Substitutions in a minibinder against an Lrp/AsnC family transcriptional regulator

The target was an Lrp/AsnC family transcriptional regulator from Pseudomonadota.

Target sequence: MPTMSLDRIDRKILSALQDDNKITNLELAERIGISPPACLRRVKALRNQKIIEGDISLINPTALGKQITVVIEIVVARAGTNVVDKVKRKMLTTPEVSQCYLVTGDTDFIVIAQLKDMEAYEAFLERTFYNDPIIETMTSLVVVNRVKFNPKLDIPIDD

Starting minibinder sequence: PSEEELQALKARLAALEERLNQLMRELQRLPDGPETEAARMAVLNAMTQTMNAIFGTYKRIGRVRAELARQ

Predicted complex (target, then binder):
């Protein structure tokens, strides 16, 4: 399997950053076994190439008070042009939506949204669906429990 | 379809929105734990049903408005 843009050192860097993104460049270089300037250049290149897409802190949602997470199944209208692209753009600009997937099967999109209260839910519906025929059905499933959320990828070092 | 039907749908929407508010407040009053698990699940299921009814009512209002505009 070819690894055209990632060598073994790059893979070690990525694995270490997934485990502890607060690691200093000096500590990272020591763990990887390269000089600090070489490590810095490699990390910068990984960011510039968008192999590292960004950095975030994961916040415990219960610390912000009770919120409702809703899984929304969307079937788009079959009449009209570019309906799928219109829904994509709308989801990209809707702040309540944290994830949106175009999927196979009987449903077109799976959407994950966070709602603070009824006013936020009403605003979400109004912005997304009011007087807009591009959505044929929307089925909401309220999340009872976030059983697992792990954005880390398995990164093979020796390939 | 008629203006009376449209007003009835709007009243139904307002009632569903109030019910969702009541369910959200009820959920906030239920402590986490095994003794409240069934009650919490029942409230969350009712919230799901209410949210879906709100969407359905929005769609019906839109269809009725469009039909009235053609009269």
């Amino acid at each position: 399997m070819p690894t055209m843009s990632l060598d073994r050192i790059d893979r070690k860097i990525l694995s270490a950053l997934q485990d502890d993104n607060k690691i200093t460049n000096l500590e990272l270089a020591e763990r990887i076994g390269i000089s600090p300037p070489a490590c810095l250049r490699r990390v910068k290149a990984l960011r510039n190439q968008k192999i590292i897409e960004g950095d975030i802190s994961l916040i415990n949602p219960t610390a912000l008070g009770k919120q409702i997470t809703v899984v929304i199944e969307i079937v788009v209208a079959r009449a009209g042009t570019n309906v799928v692209d219109k829904v994509k753009r709308k989801m990209l600009t809707t702040p309540e939506v944290s994830q949106c997937y175009l999927v196979t099967g009987d449903t077109d999109f799976i959407v994950i949204a966070q709602l603070k209260d009824m006013e936020a839910y009403e605003a979400f519906l109004e912005r997304t669906f009011y007087n807009d025929p591009i959505i044929e059905t929307m089925t909401s499933l309220v999340v009872v429990n976030r059983v697992k959320f792990n954005p880390k990828l398995d990164i093979p070092i020796d390939d | 379809p008629s203006e009376e039907e449209l007003q009835a749908l709007k009243a139904r929407l307002a009632a569903l929105e109030e019910r969702l508010n009541q369910l959200m407040r009820e959920l906030q009053r239920l402590p986490d734990g095994p003794e409240t698990e069934a009650a919490r699940m029942a409230v969350l299921n009712a919230m799901t049903q209410t949210m879906n009814a709100i969407f359905g009512t929005y769609k019906r209002i839109g269809r009725v408005r469009a039909e009235l505009a053609r009269q």

All structures and binding effects described here were predicted by computation, and none was measured.

The first mutant, Q28Y in helix 1 of the binder, gave a gain in predicted affinity. The starting design could not be placed reliably on the target, whereas the new tyrosine lay against target K66 and hydrogen bonded to the backbone of target K66 and K116. A rigid ring tipped with a hydroxyl probably suited these loops, where backbone groups were available as partners. This mutant became the baseline, the design against which the next substitution was judged.

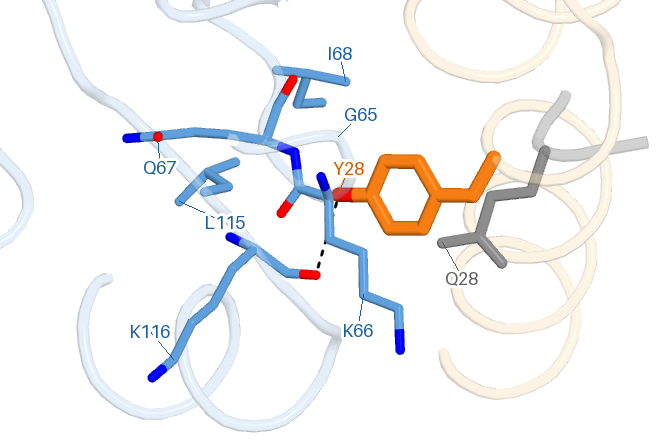
Q28Y is shown near target K66, Q67 and K116, with the old side chain in gray, the new one in orange and target residues in blue. Only one of the repeated predictions is pictured each time, with dashes for its possible hydrogen bonds; the text goes by what most predictions agree on, which may be fewer bonds.

With Y28H, predicted affinity was compromised. The tyrosine had linked the target's K66 and K116 loops, but histidine yielded no dependable model of the complex. Its shorter side chain may have been unable to span the same gap, even though it is also aromatic and can hydrogen bond. Y28 was retained.

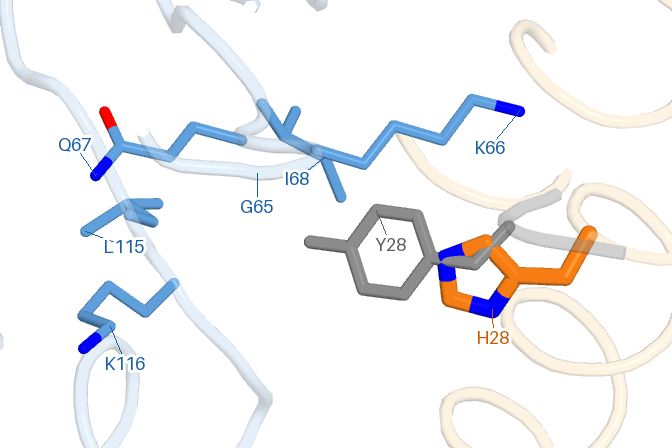
Y28H is shown beside target K66, Q67 and K116.

In helix 2, N52E presumably made the binder far inferior to the baseline at binding the target. The asparagine had rested on target S140 and hydrogen bonded to its backbone, while the glutamate mutant had no clear binding position. Glutamate is longer, is charged and cannot donate a hydrogen bond, any of which could have been costly so close to a strand's backbone. The substitution was dropped.

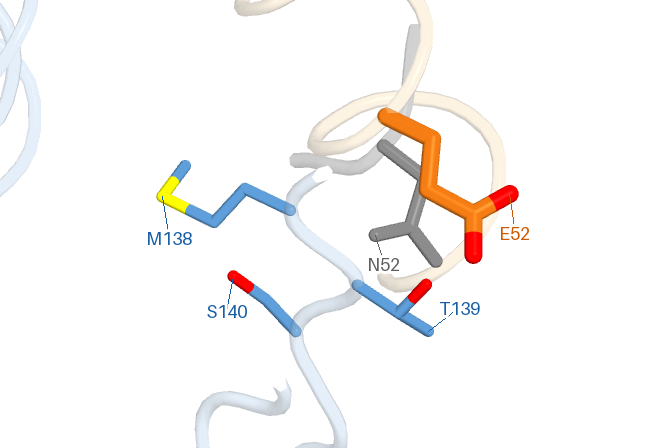
N52E is shown with target M138, T139 and S140.

Introducing N52S into the baseline loosened its predicted grip on the target. Again there was no trustworthy structure from which to read new contacts. Serine is neutral and can donate a hydrogen bond, so charge was not the only concern at this position. It may simply have been too short to reach target S140 as asparagine did.

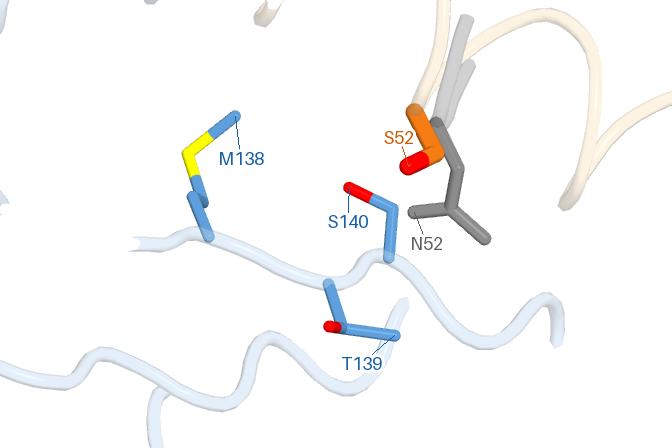
N52S is shown along the target strand at M138, T139 and S140.

The binder bearing N52Q was predicted to underperform the baseline, and its placement was also uncertain. Glutamine keeps the amide of asparagine and adds one methylene, which suggested that the bond to the backbone of target S140 depended on exact reach as well as chemistry. N52 stayed.

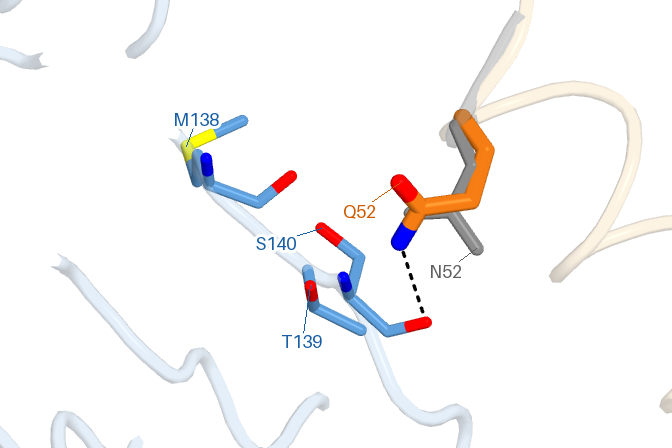
N52Q is shown next to target M138, T139 and S140.

M24F, in helix 1, brought a large gain in predicted affinity. Methionine had contacted only D117 on the target, but phenylalanine reached I68, K116, D117 and M118. The broad ring appeared to fill a partly hydrophobic site that the flexible methionine had covered poorly. Elsewhere, the backbone of binder Y28 gained a hydrogen bond to target K66 and binder F55 met target E136, while binder E17 stopped packing against target E122. M24F/Q28Y became the baseline.

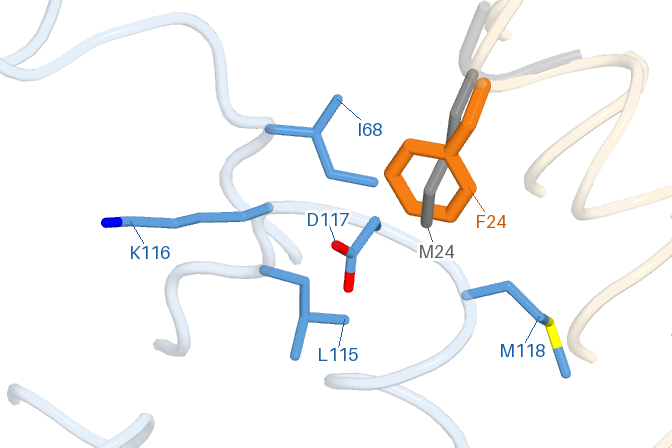
M24F is shown among target I68, K116, D117 and M118.

For L44A, in helix 2, computed affinity was improved. Leucine had touched target V142 and V144, and alanine kept only V142. However, binder R40 now lay against target V144, binder I54 reached target M118, and binder K59 hydrogen bonded to the backbone of target E136. Packing was lost between binder N52 and target S140, and between binder F55 and target E136. Removing bulk may have let the whole helix settle better along the target strand. M24F/Q28Y/L44A was carried forward as the baseline.

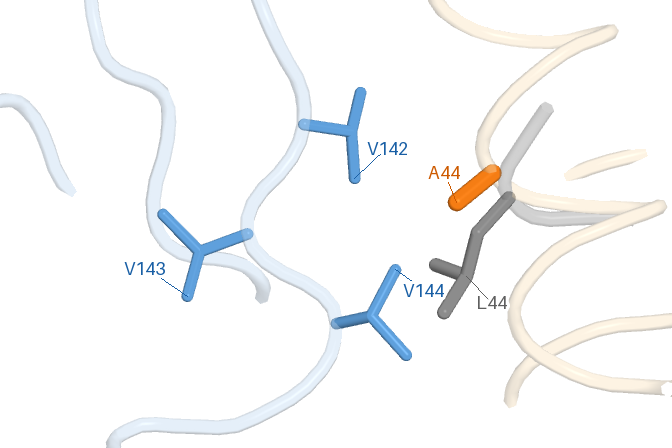
L44A is shown facing target V142, V143 and V144.

The reversion F24M was expected to make the binder inferior to this baseline. Methionine still reached target I68, D117 and M118, but missed K116. Binder R40 and I54 lost their packing against target V144 and M118, and the bond from the binder's Y28 backbone to target K66 disappeared. New contacts with target I68 and E122 evidently did not compensate, so the ring still seemed to matter with alanine at position 44. F24 was kept.

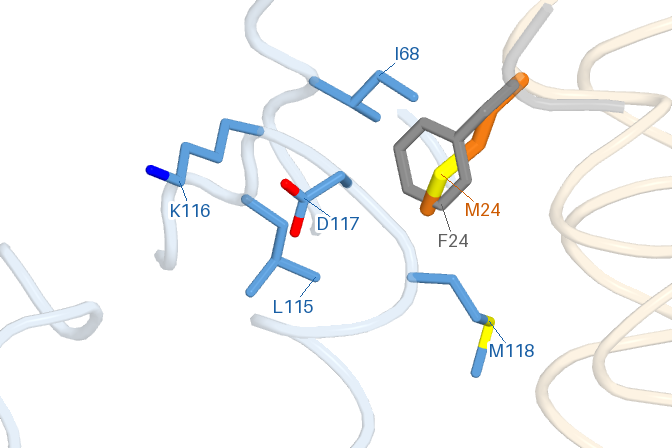
F24M is shown with target I68, K116, D117 and M118.

Adding L27F to helix 1 left the modelled grip on the target about unchanged. Leucine had only grazed target I68, whereas phenylalanine packed against it, as did binder Y28. Binder D32 also gained a hydrogen bond to target N145. In exchange, the binder's Y28 backbone lost its bond to target K66, and binder R40 no longer packed against target V144. The gains and losses may have cancelled, and the baseline kept L27.

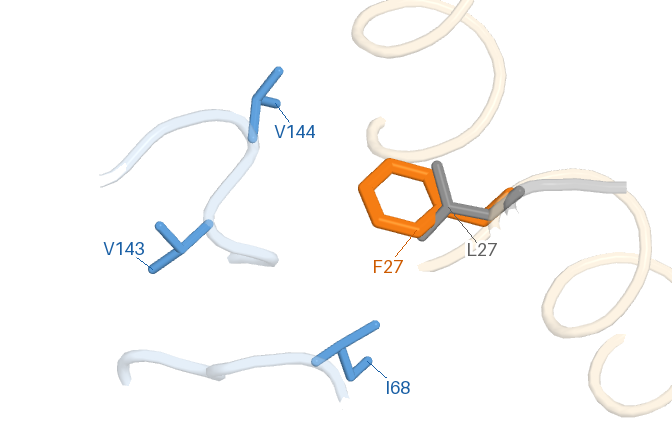
L27F is shown near target I68, V143 and V144.

The binder carrying Y58V in helix 2 performed much like the baseline in the predictions. Tyrosine had leaned on target F129, and valine touched both F129 and Y130, although binder I54 lost contact with target M118. A smaller hydrophobic side chain thus seemed sufficient for this aromatic patch. It offered no clear advantage, and Y58 remained.

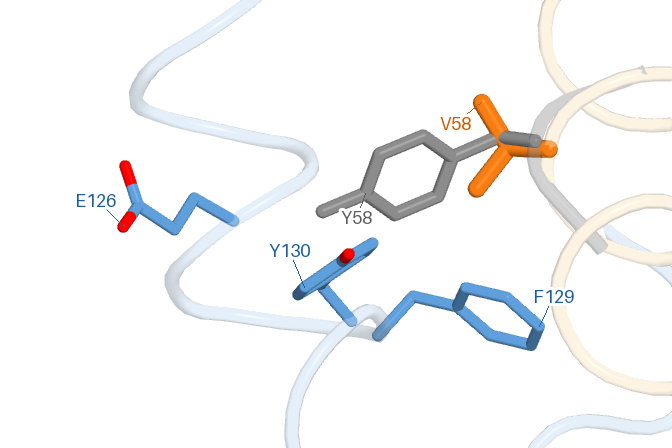
Y58V is shown beside target E126, F129 and Y130.

M51Y, in helix 2, led to a large loss of predicted affinity. Both side chains contacted target V70, Y121, S140 and V142, but the hydrogen bond from this position's backbone to target Y121 was lost. Farther away, binder Y28 lost its packing against target Q67 and its hydrogen bonds to target K66 and K116. Target K66 instead bonded to the backbone of binder L30 and formed a salt bridge with binder D32, while binder L27 met target I68. The rigid, bulkier tyrosine probably fitted this site poorly and shifted the binder. M51 was retained.

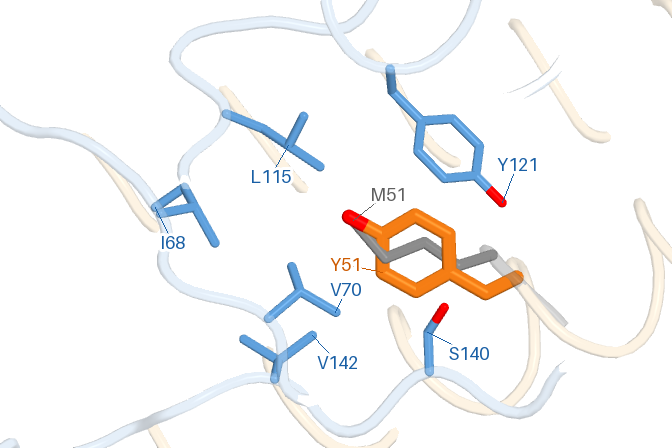
M51Y is shown among target V70, Y121, S140 and V142.

With Y28D, predicted affinity was essentially unaltered. Tyrosine had packed against target K66 and Q67 and made hydrogen bonds with both and with target K116, whereas aspartate only brushed K66. Binder F24 gained contact with target L115, but binder R40 and I54 lost packing against target V144 and M118. The contacts did not explain this tolerance. Position 28 may have mattered less once F24 and A44 were present. The baseline kept Y28.

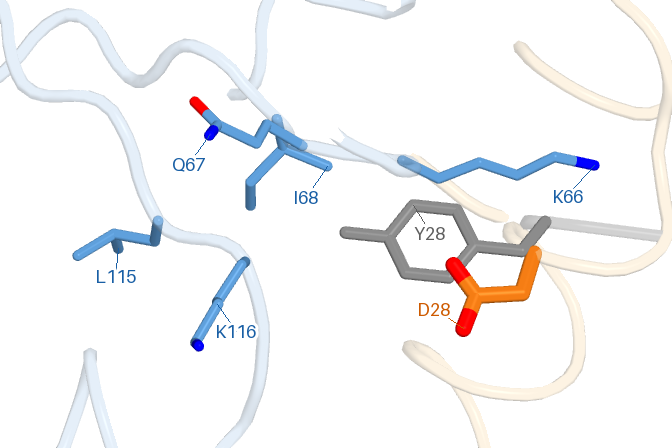
Y28D is shown next to target K66, Q67 and K116.

In terms of binding, E17D in helix 1 presumably left the design on par with the baseline. Both acids touched target M118 and sat near the negative charge of target E122. Shortening the side chain therefore preserved the contact and probably any repulsion as well. E17 stayed.

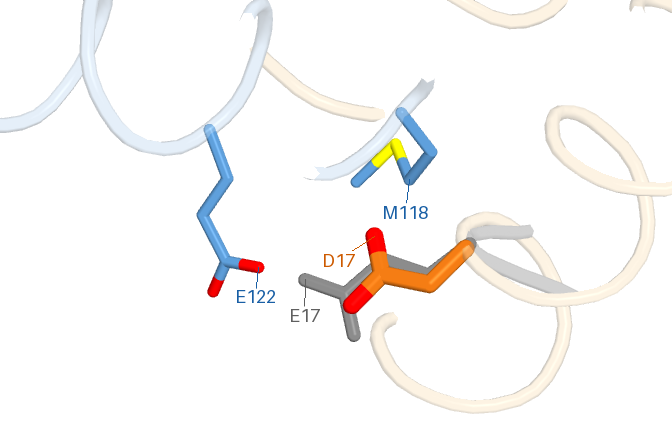
E17D is shown with target M118 and E122.

Placing F24Y in the baseline weakened its predicted hold on the target. Tyrosine still packed against target I68, D117 and M118, and it hydrogen bonded to the backbone of target K66 and K116. Binder Y28, however, lost its own bond to target K116 and its packing against target Q67. Binder M51 replaced E17 as a contact of target M118, and the binder's L30 backbone bonded to target K66. The added hydroxyl may have competed with Y28, or cost more to remove from water than its bonds repaid. F24 was retained.

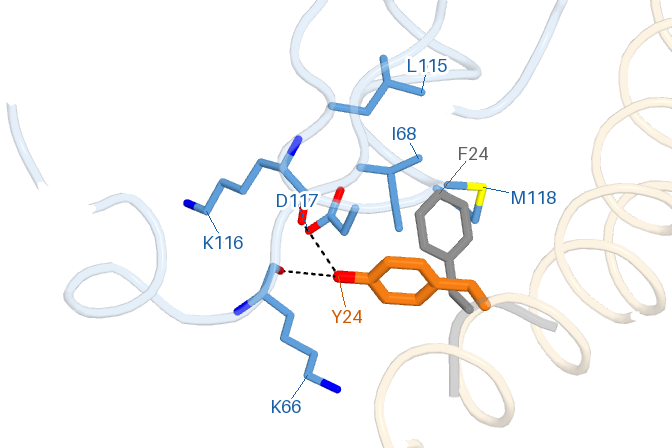
F24Y is shown among target K66, I68, K116, D117 and M118.

The binder with F55Q in helix 2 was computed to perform about as well as the baseline. Phenylalanine had contacted target F129, I135, T137 and M138. Glutamine packed against target L125, F129 and M138 and hydrogen bonded to target Y121, S140 and the M138 backbone. Binder K59 gained a bond to the backbone of target I135, while binder R40 and I54 lost packing against target V144 and M118. Polar bonds apparently made up for the missing ring without surpassing it, and F55 stayed.

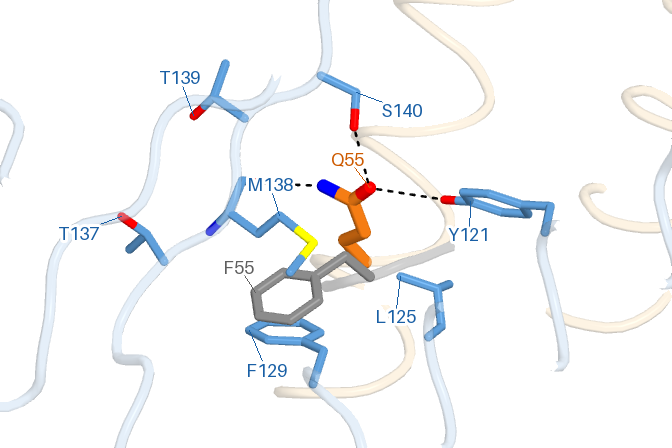
F55Q is shown with target Y121, L125, F129, M138 and S140.

R63L, toward the end of helix 2, gave roughly equal predicted affinity. Arginine had scarcely reached target E136, and leucine made no lasting contact with the target, so the position seemed too peripheral to contribute much. The substitution was not adopted.

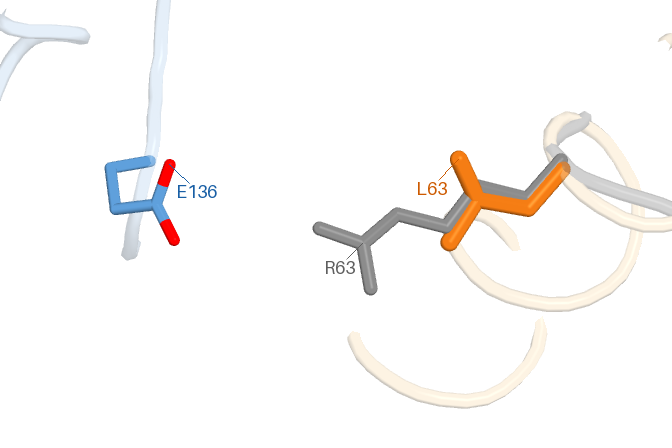
R63L is shown with target E136.

The best design overall was M24F/Q28Y/L44A, which had a confidently modelled interface and was predicted to bind far better than the start.

Final minibinder sequence: PSEEELQALKARLAALEERLNQLFRELYRLPDGPETEAARMAVANAMTQTMNAIFGTYKRIGRVRAELARQ

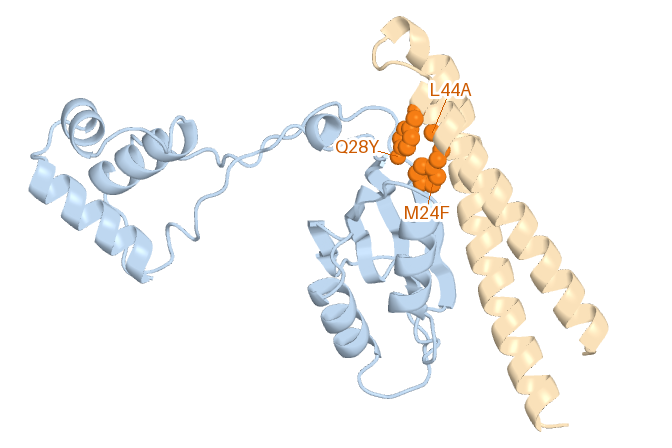
The final complex is shown with the target in pale blue, the binder in pale orange and the M24F/Q28Y/L44A side chains as orange spheres.

The predictions favored a binder with one helix covering the target's K66 and K116 loops and the other following the strand from E136 to V144. On helix 1, position 24 did best with a nonpolar aromatic ring against target I68 and M118, with phenylalanine ahead of methionine and tyrosine. At binder position 28, tyrosine reached the loop backbones and beat glutamine and histidine, although aspartate matched it once F24 and A44 were present.

On helix 2, the predictions favored a small residue at 44 facing target V142, a flexible methionine at 51 against target V70 and Y121, and asparagine at 52 for the backbone of target S140. They argued against leucine at 44, serine or glutamine at 52, and especially tyrosine at 51 or glutamate at 52. Binder positions 17, 27, 55, 58 and 63 each tolerated the one alternative tried. Across the interface, a side chain of fitting size and reach appeared to count for more than one that merely added contacts.